# Designing a minibinder against the phenylacetate-CoA oxygenase subunit PaaI

The starting design is a helical minibinder of 78 residues, modelled against the phenylacetate-CoA oxygenase subunit PaaI from Bacteroidota. All structures and binding effects described here are model predictions, and experiments might show otherwise.

Target sequence: MDKDLLNYTIRLGDNCLVLGQRMSMWCSNGPTLEEDIALANISLDLFGQATAFYSFAEEIDNKNTADDIAFKRDANKFSNYLIVELDNTNFGFTIVRNFLFDCYQFLFYERLKKSDCKNLSDIAYKSIKEVKYHLRHSTNWLIRLGDGTDQSNRKVQNALNEIWKLQRTF

Starting binder sequence: SNHPYDPLQYLYLIYFMFQDKLETGKSKQEFKDKVGIILRETGFSDDEIQRIHNILDGVNSLDEFREKAGEILRILEE

In silico complex, binder last:
Amino acid sequence: MDKDLLNYTIRLGDNCLVLGQRMSMWCSNGPTLEEDIALANISLDLFGQATAFYSFAEEIDNKNTADDIAFKRDANKFSNYLIVELDNTNFGFTIVRNFLFDCYQFLFYERLKKSDCKNLSDIAYKSIKEVKYHLRHSTNWLIRLGDGTDQSNRKVQNALNEIWKLQRTF
Amino acid sequence: SNHPYDPLQYLYLIYFMFQDKLETGKSKQEFKDKVGIILRETGFSDDEIQRIHNILDGVNSLDEFREKAGEILRILEE
């Protein structure tokens, strides 16, 4: 049993699950019904990616099911990146956080597709299609908010500056 | 079923929306309404949604959700 591969795989799932959970909070609080549905679809995509990673982790370890990994761990056992657990704060902040994570994930899955680990490369190959959509969504909103009111532009700029500082410390 | 996502993905979404409802004190009716809208927009029937709502009416904690998760999942698989 390869413990490094197990822990790595769980970490990849944790990023998707935690961001998916953050996005699910918008399902009842989004700016419009159409956006609530779009955010729910993004959340559903992320949960699909998380379960794919957790199912592979279950195959490696054969001790915990994917559902055990997803639902039965305390928060302090999660090994996700800091960026995905940032509070939503407001819609503009959420869009900037998602944009930066989507950029990272796209580049990461482009590399993961080339992994010698067939299971991880297959997950990346399938999941990158969803990340392209997520990046398009976050990019389109970033442009809208940047071109919007002075207030929406300031919120986007402030969020970008704050989150960019955190990403550089990874 | 003719849905764009796997039943387990929907179960995760409903679970975390319920967790958010518990943590923020939102009403069960608001939670159920949003779940219903998402399920309807992705192809679930009014009957399937009502059956899930009936189960959720009896769920008041994450432990109770876990106990009913199999019943919810079975409806999502239809």
């Amino acid at each position: 049993m390869d413990k490094d591969l197990l822990n790595y795989t769980i970490r990849l799932g944790d990023n998707c699950l935690v961001l998916g959970q953050r996005m699910s909070m918008w399902c009842s609080n989004g700016p419009t019904l159409e956006e609530d549905i779009a955010l729910a679809n993004i959340s559903l995509d992320l949960f699909g990616q998380a379960t794919a990673f957790y199912s592979f982790a279950e195959e490696i370890d054969n001790k915990n099911t994917a559902d055990d990994i997803a639902f039965k761990r305390d928060a302090n056992k999660f090994s996700n990146y800091l960026i995905v657990e940032l509070d939503n704060t407001n819609f503009g902040f959420t869009i900037v956080r998602n944009f930066l994570f989507d950029c990272y994930q796209f580049l990461f899955y482009e590399r993961l597709k080339k992994s010698d680990c067939k299971n991880l490369s297959d997950i990346a190959y399938k999941s990158i299609k969803e990340v392209k959509y997520h990046l398009r969504h976050s990019t389109n909103w970033l442009i809208r908010l940047g071109d919007g009111t002075d207030q929406s532009n300031r919120k986007v700029q402030n969020a970008l500056n704050e989150i960019w500082k955190l990403q550089r410390t990874f | 079923s003719n849905h764009p996502y796997d039943p387990l993905q929907y179960l995760y979404l409903i679970y975390f929306m319920f967790q958010d409802k518990l943590e923020t004190g939102k009403s069960k009716q608001e939670f159920k309404d949003k779940v219903g809208i998402i399920l309807r927009e992705t192809g679930f029937s009014d009957d399937e949604i009502q059956r899930i709502h009936n189960i959720l009416d009896g769920v008041n904690s994450l432990d109770e959700f876990r106990e009913k998760a199999g019943e919810i999942l079975r409806i999502l698989e239809e």

The binder lays its first helix across a largely helical face of the target. Along this helix, Y12 and F16 both meet the target's L17, F47 and F71, and Y12 also hydrogen bonds to the target's D67. The binder's Y10, L13, Y15 and M17 add nonpolar contacts, L8 rests against the target's T51, and Q9 hydrogen bonds to the backbone of the target's L44. In the preceding loop, the binder's Y5 lies over the target's N41 and L44.

The binder's second helix covers a neighbouring patch, where its I37, I38 and E41 meet the target's L33, A40 and I37, respectively, and its K34 forms a salt bridge with the target's D36. Each variant below is compared with the parent sequence, meaning the best design found up to that point. Mutations always refer to binder residues.

1. The L8I variant is expected to be a stronger binder than the starting design. Leucine at this position in the first helix rests against the target's T51, and isoleucine does the same. The two are equal in size, but isoleucine branches closer to the backbone, which may suit the surface of the threonine better. Some distance away, the binder's K26 gains a hydrogen bond to the target's N29. The local contacts alone do not explain the gain. L8I becomes part of the parent sequence.

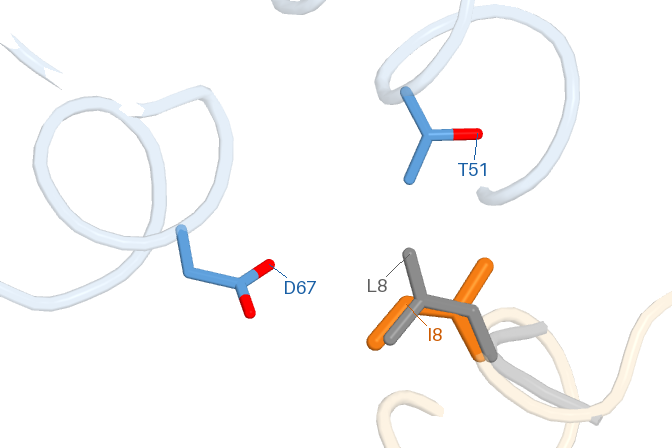
The binder's L8I mutation beside the target's T51 and D67, with the old side chain in gray, the new one in orange and target residues in blue. Only one of the repeated predictions is pictured each time, with dashes for its possible hydrogen bonds; the text follows the consensus of the predictions, so the two can differ.

2. With T42H, predicted affinity increases. Threonine in the second helix only grazes the target's N41, whereas the longer histidine forms a hydrogen bond with it. The binder's Y5 meanwhile switches its hydrogen bond from N41 to the target's D45, and the binder's K26 loses its packing against the target's S28. The likely benefit is that both N41 and D45 now have a polar partner on the binder. The mutation is carried forward.

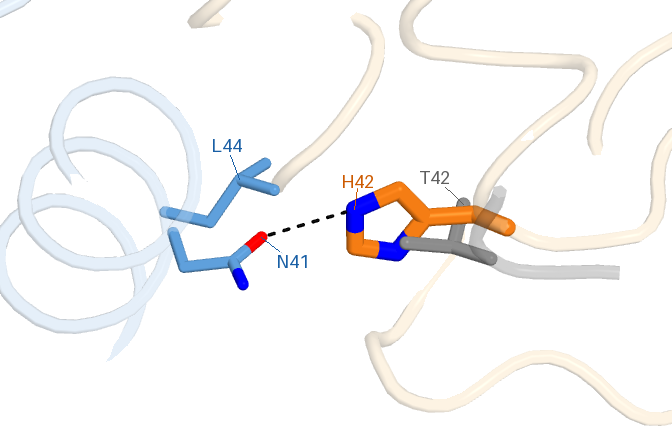
The binder's T42H mutation with the target's N41 and L44.

3. Q9F is predicted to weaken binding. Glutamine in the first helix lies against the target's G48 and hydrogen bonds to the backbone of L44. Phenylalanine reaches the target's F47, G48 and T51, but its ring cannot make that bond. The binder's L13 and F16 pick up new contacts, while its Y12 loses those with the target's L17, T51 and A70. The bulky ring seems to gain its place at the expense of a neighbour, and the parent sequence keeps Q9.

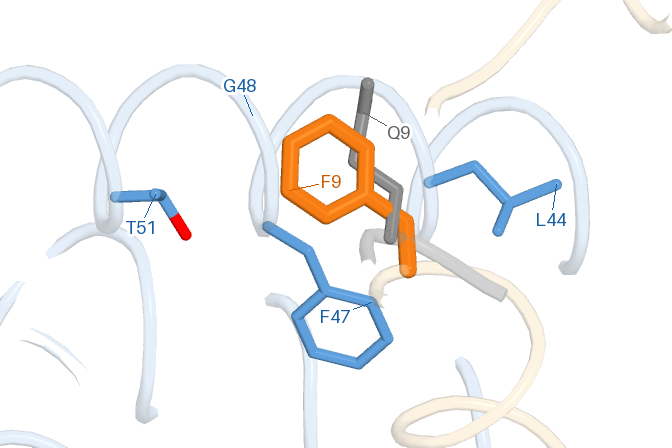
The binder's Q9F mutation among the target's L44, F47, G48 and T51.

4. The D6S variant comes out ahead in the prediction. Position 6 lies in the loop before the first helix, and neither aspartate nor serine makes a lasting contact with the target, so the contacts offer no explanation. Removing a negative charge near acidic target residues such as D45 might help, as might a change in the loop's preferred shape, but both ideas are conjecture. D6S joins L8I and T42H in the parent sequence.

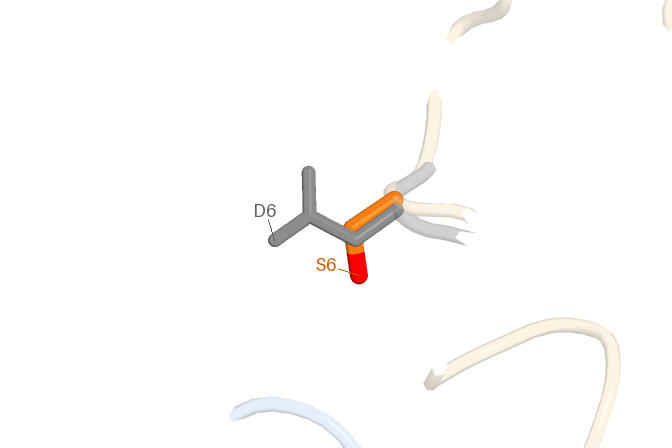
The binder's D6S mutation, with no target residue near enough to be drawn.

5. Y5I causes a large decrease in predicted affinity. From the same loop, tyrosine spreads across the target's N41, L44 and D45 and hydrogen bonds to D45. Isoleucine, shorter and entirely nonpolar, retains only the contact with L44. The binder's H3 now reaches the target's K126, but its K26 loses a hydrogen bond to the target's S28. This partly polar patch appears to suit a broad ring tipped with a hydroxyl group, and Y5 is retained.

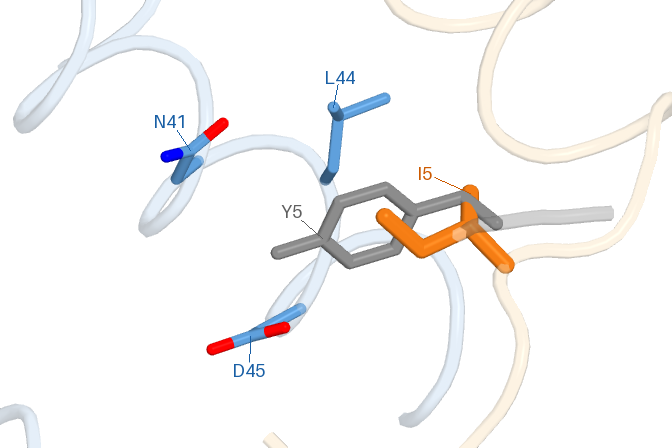
The binder's Y5I mutation with the target's N41, L44 and D45.

6. I37V leaves predicted affinity essentially unchanged. In the parent sequence, this isoleucine in the second helix only brushes the target's L33. Valine, one carbon smaller, makes similarly faint contact with the target's L33 and I37. A side chain so loosely engaged probably has little to lose from being trimmed. The parent sequence stays as it is.

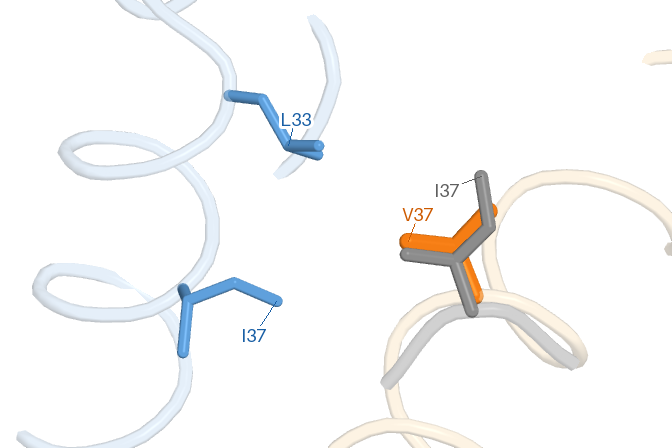
The binder's I37V mutation near the target's L33 and I37.

7. The Y12V variant is expected to be a much weaker binder. Tyrosine extends from the first helix to the target's L17, F47, T51, A70 and F71, and its hydroxyl group hydrogen bonds to D67. Valine reaches only F47 and F71. Other links disappear too: the binder's M17 leaves the target's C27, K26 loses its bond to the target's S28, and R66, in the binder's fourth helix, loses a hydrogen bond that the parent sequence makes to the backbone of the target's F71. The tyrosine probably acts as an anchor, filling a hydrophobic site while satisfying an acidic group at its edge. The mutation is discarded.

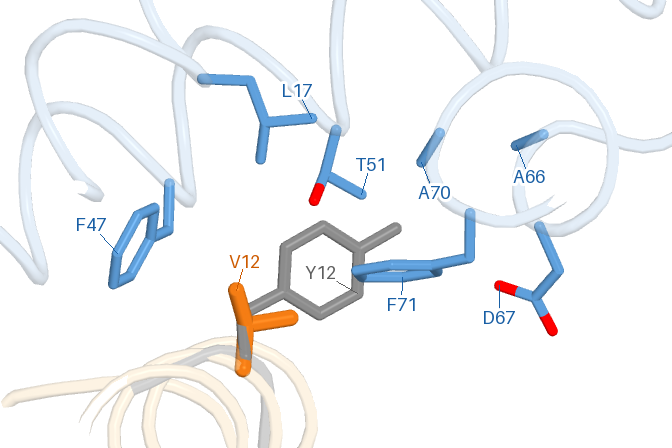
The binder's Y12V mutation among the target's L17, F47, T51, A66, D67, A70 and F71.

8. Q9M ranks far lower than the parent sequence. Methionine is close to glutamine in length and lies against the target's F47 and G48, but without an amide it gives up the hydrogen bond to the L44 backbone. As with phenylalanine, the binder's L13 gains contacts with the target's S24 and A40, while Y12 draws away from the target's L17 and T51. The binder's Y5 also loses touch with the target's N41. Both results suggest that extra nonpolar contact here is a poor exchange for glutamine's bond and fit. Q9 stays.

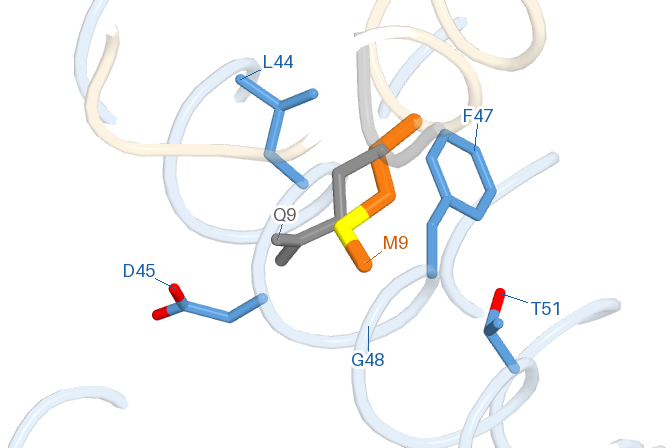
The binder's Q9M mutation with the target's L44, D45, F47, G48 and T51.

9. Q19N makes no appreciable difference to predicted binding. Glutamine at this point in the first helix has only a glancing contact with the target's Q21, and the shorter asparagine has no consistent contact at all. The hydrogen bond between the binder's K26 and the target's S28 is also lost, which suggests that neither interaction contributes much. The mutation is not adopted.

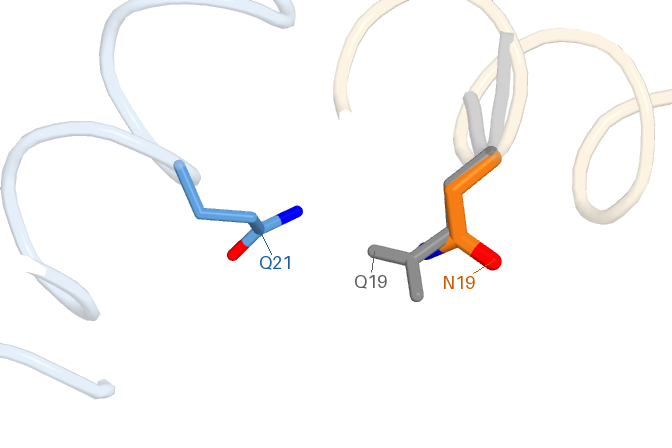
The binder's Q19N mutation near the target's Q21.

10. The E41D variant comes out level with the parent sequence in the prediction. Glutamate in the second helix leans against the target's I37, and aspartate preserves both that contact and the negative charge. The binder's own I37 settles against the target's L33, while its R66 loses the bond to the backbone of the target's F71. These shifts may be minor, or they may offset each other. The parent sequence keeps E41.

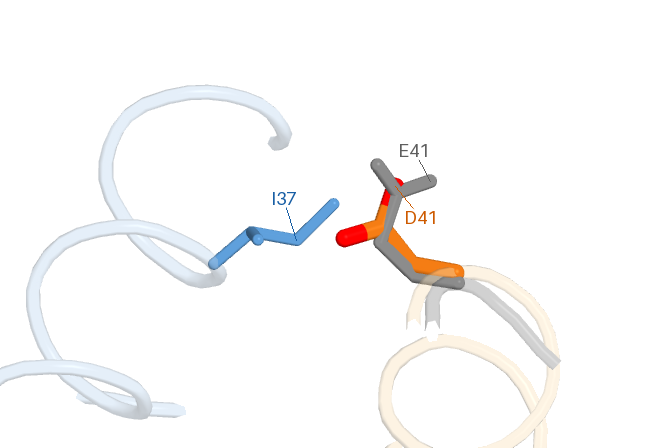
The binder's E41D mutation beside the target's I37.

11. With S45T, predicted affinity holds about steady. This position lies in a loop after the second helix, where neither serine nor threonine engages the target in a sustained way. The added methyl group presumably has no target surface to cover or collide with, and the mutation is not carried forward.

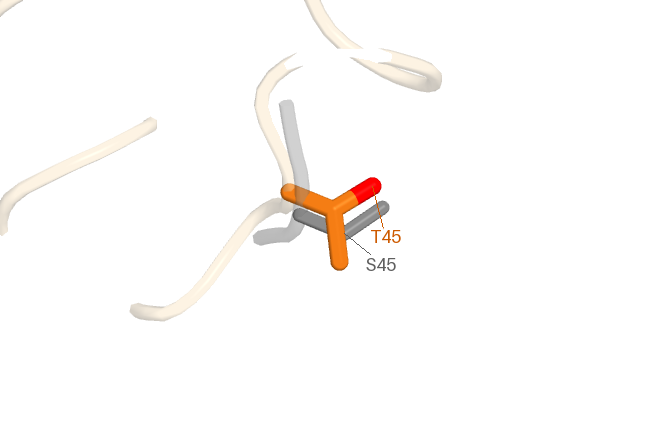
The binder's S45T mutation, which has no target residue close enough to show.

12. I38V ranks about the same as the parent sequence. Isoleucine in the second helix touches the target's C27 and A40, while valine keeps A40 but falls short of C27. A smaller branched hydrophobic residue thus seems adequate, although it brings no predicted advantage. I38 remains in place.

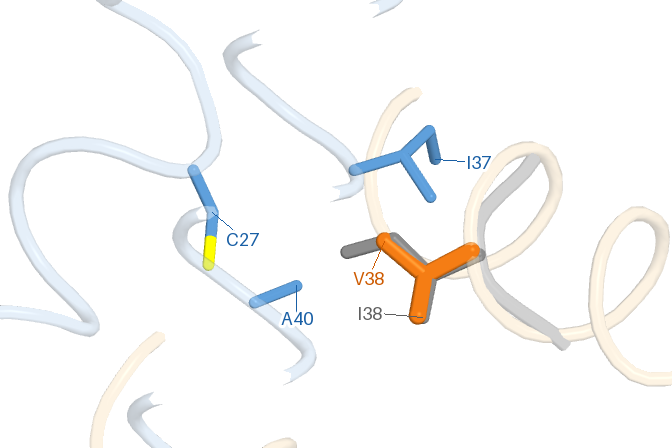
The binder's I38V mutation with the target's C27, I37 and A40.

13. The Q9S variant comes out behind in the prediction. Serine is polar, like glutamine, but it only skims the target's L44, F47 and G48 and makes no hydrogen bond to the L44 backbone. The binder's Y12 again loses contact with the target's T51, and its K26 loses the bond to the target's S28. Polarity evidently needs to come with enough reach at this position. The parent sequence is unchanged.

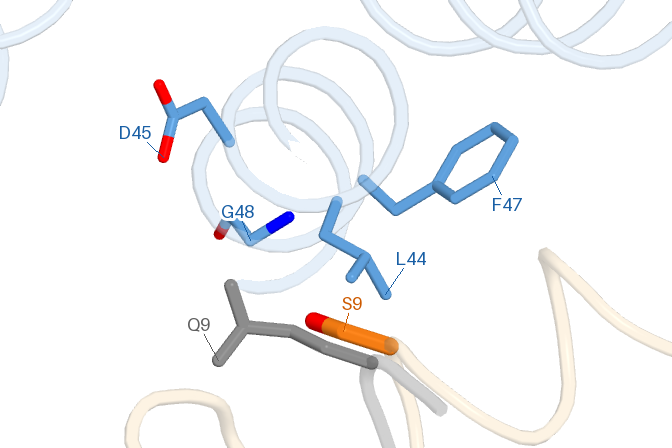
The binder's Q9S mutation with the target's L44, D45, F47 and G48.

14. Q9R is predicted to weaken binding sharply. Arginine keeps glutamine's hydrogen bond to the target's L44 backbone and its contact with G48, and it adds packing against L44 and a salt bridge to the target's E130. The contacts look favorable and do not account for the loss. One possibility is that confining a large, charged group in this space costs more than the salt bridge returns. Taken together, the phenylalanine, methionine, serine and arginine variants suggest that the site prefers glutamine's combination of moderate size, neutrality and hydrogen bonding. Q9 is kept.

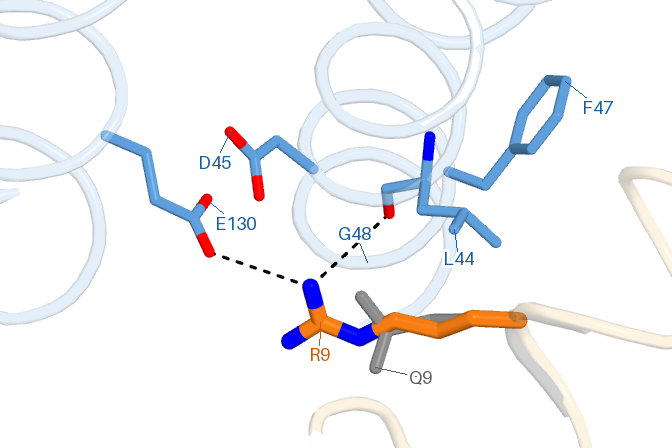
The binder's Q9R mutation among the target's L44, D45, F47, G48 and E130.

15. With F16K, predicted affinity decreases steeply. Phenylalanine in the first helix nestles among the target's L17, Q21, F47 and F71. Lysine still touches Q21 and F47 and gains a hydrogen bond to Q21, but it abandons L17 and F71. The binder's Y5, Y12 and R66 also lose interactions, with the target's N41, T51 and F71 respectively. A flexible, charged chain is probably a poor substitute for a flat ring in these mostly hydrophobic surroundings. The mutation is rejected.

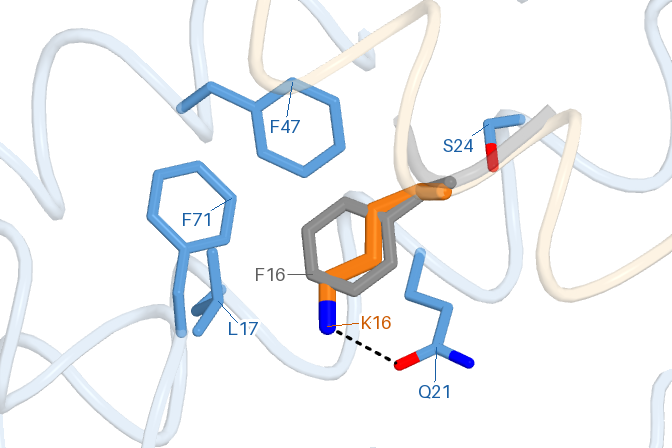
The binder's F16K mutation among the target's L17, Q21, S24, F47 and F71.

The best design overall is the fourth variant, D6S/L8I/T42H. It is expected to be a much stronger binder than the starting design, and its interface is predicted with confidence.

Final binder sequence: SNHPYSPIQYLYLIYFMFQDKLETGKSKQEFKDKVGIILREHGFSDDEIQRIHNILDGVNSLDEFREKAGEILRILEE

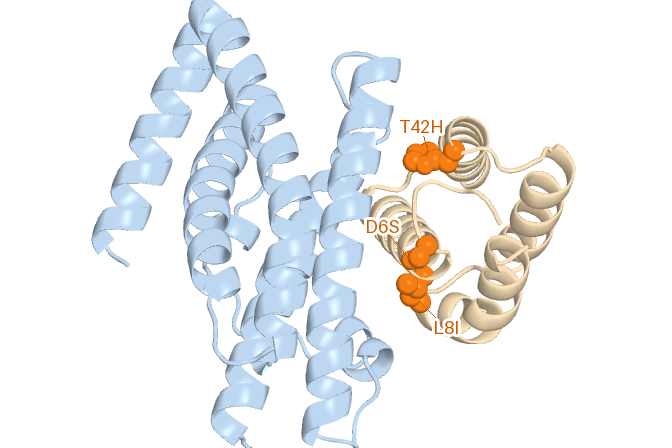
The final complex, with the target in pale blue, the binder in pale orange and the side chains that differ from the start as orange spheres.

For this target, the predictions favor an interface carried by the binder's first helix and the loop leading into it. Large aromatic residues suit binder positions 12 and 16, facing the target's L17, F47 and F71, with tyrosine at 12 also bonding to the target's D67. Position 9 is best served by glutamine, whose neutral amide reaches the target's L44 backbone. Tyrosine at 5 and histidine at 42 provide partners for the target's D45 and N41. Isoleucine at 8 and serine at 6 are also favored, for reasons the contacts leave unclear.

Binder positions 19, 37, 38, 41 and 45 accept conservative mutations with little predicted effect. The changes to avoid, according to the predictions, are small aliphatic residues in place of Y5 or Y12, a positive charge at 9 or 16, and hydrophobic or very short side chains at 9, even when the replacement makes new contacts of its own.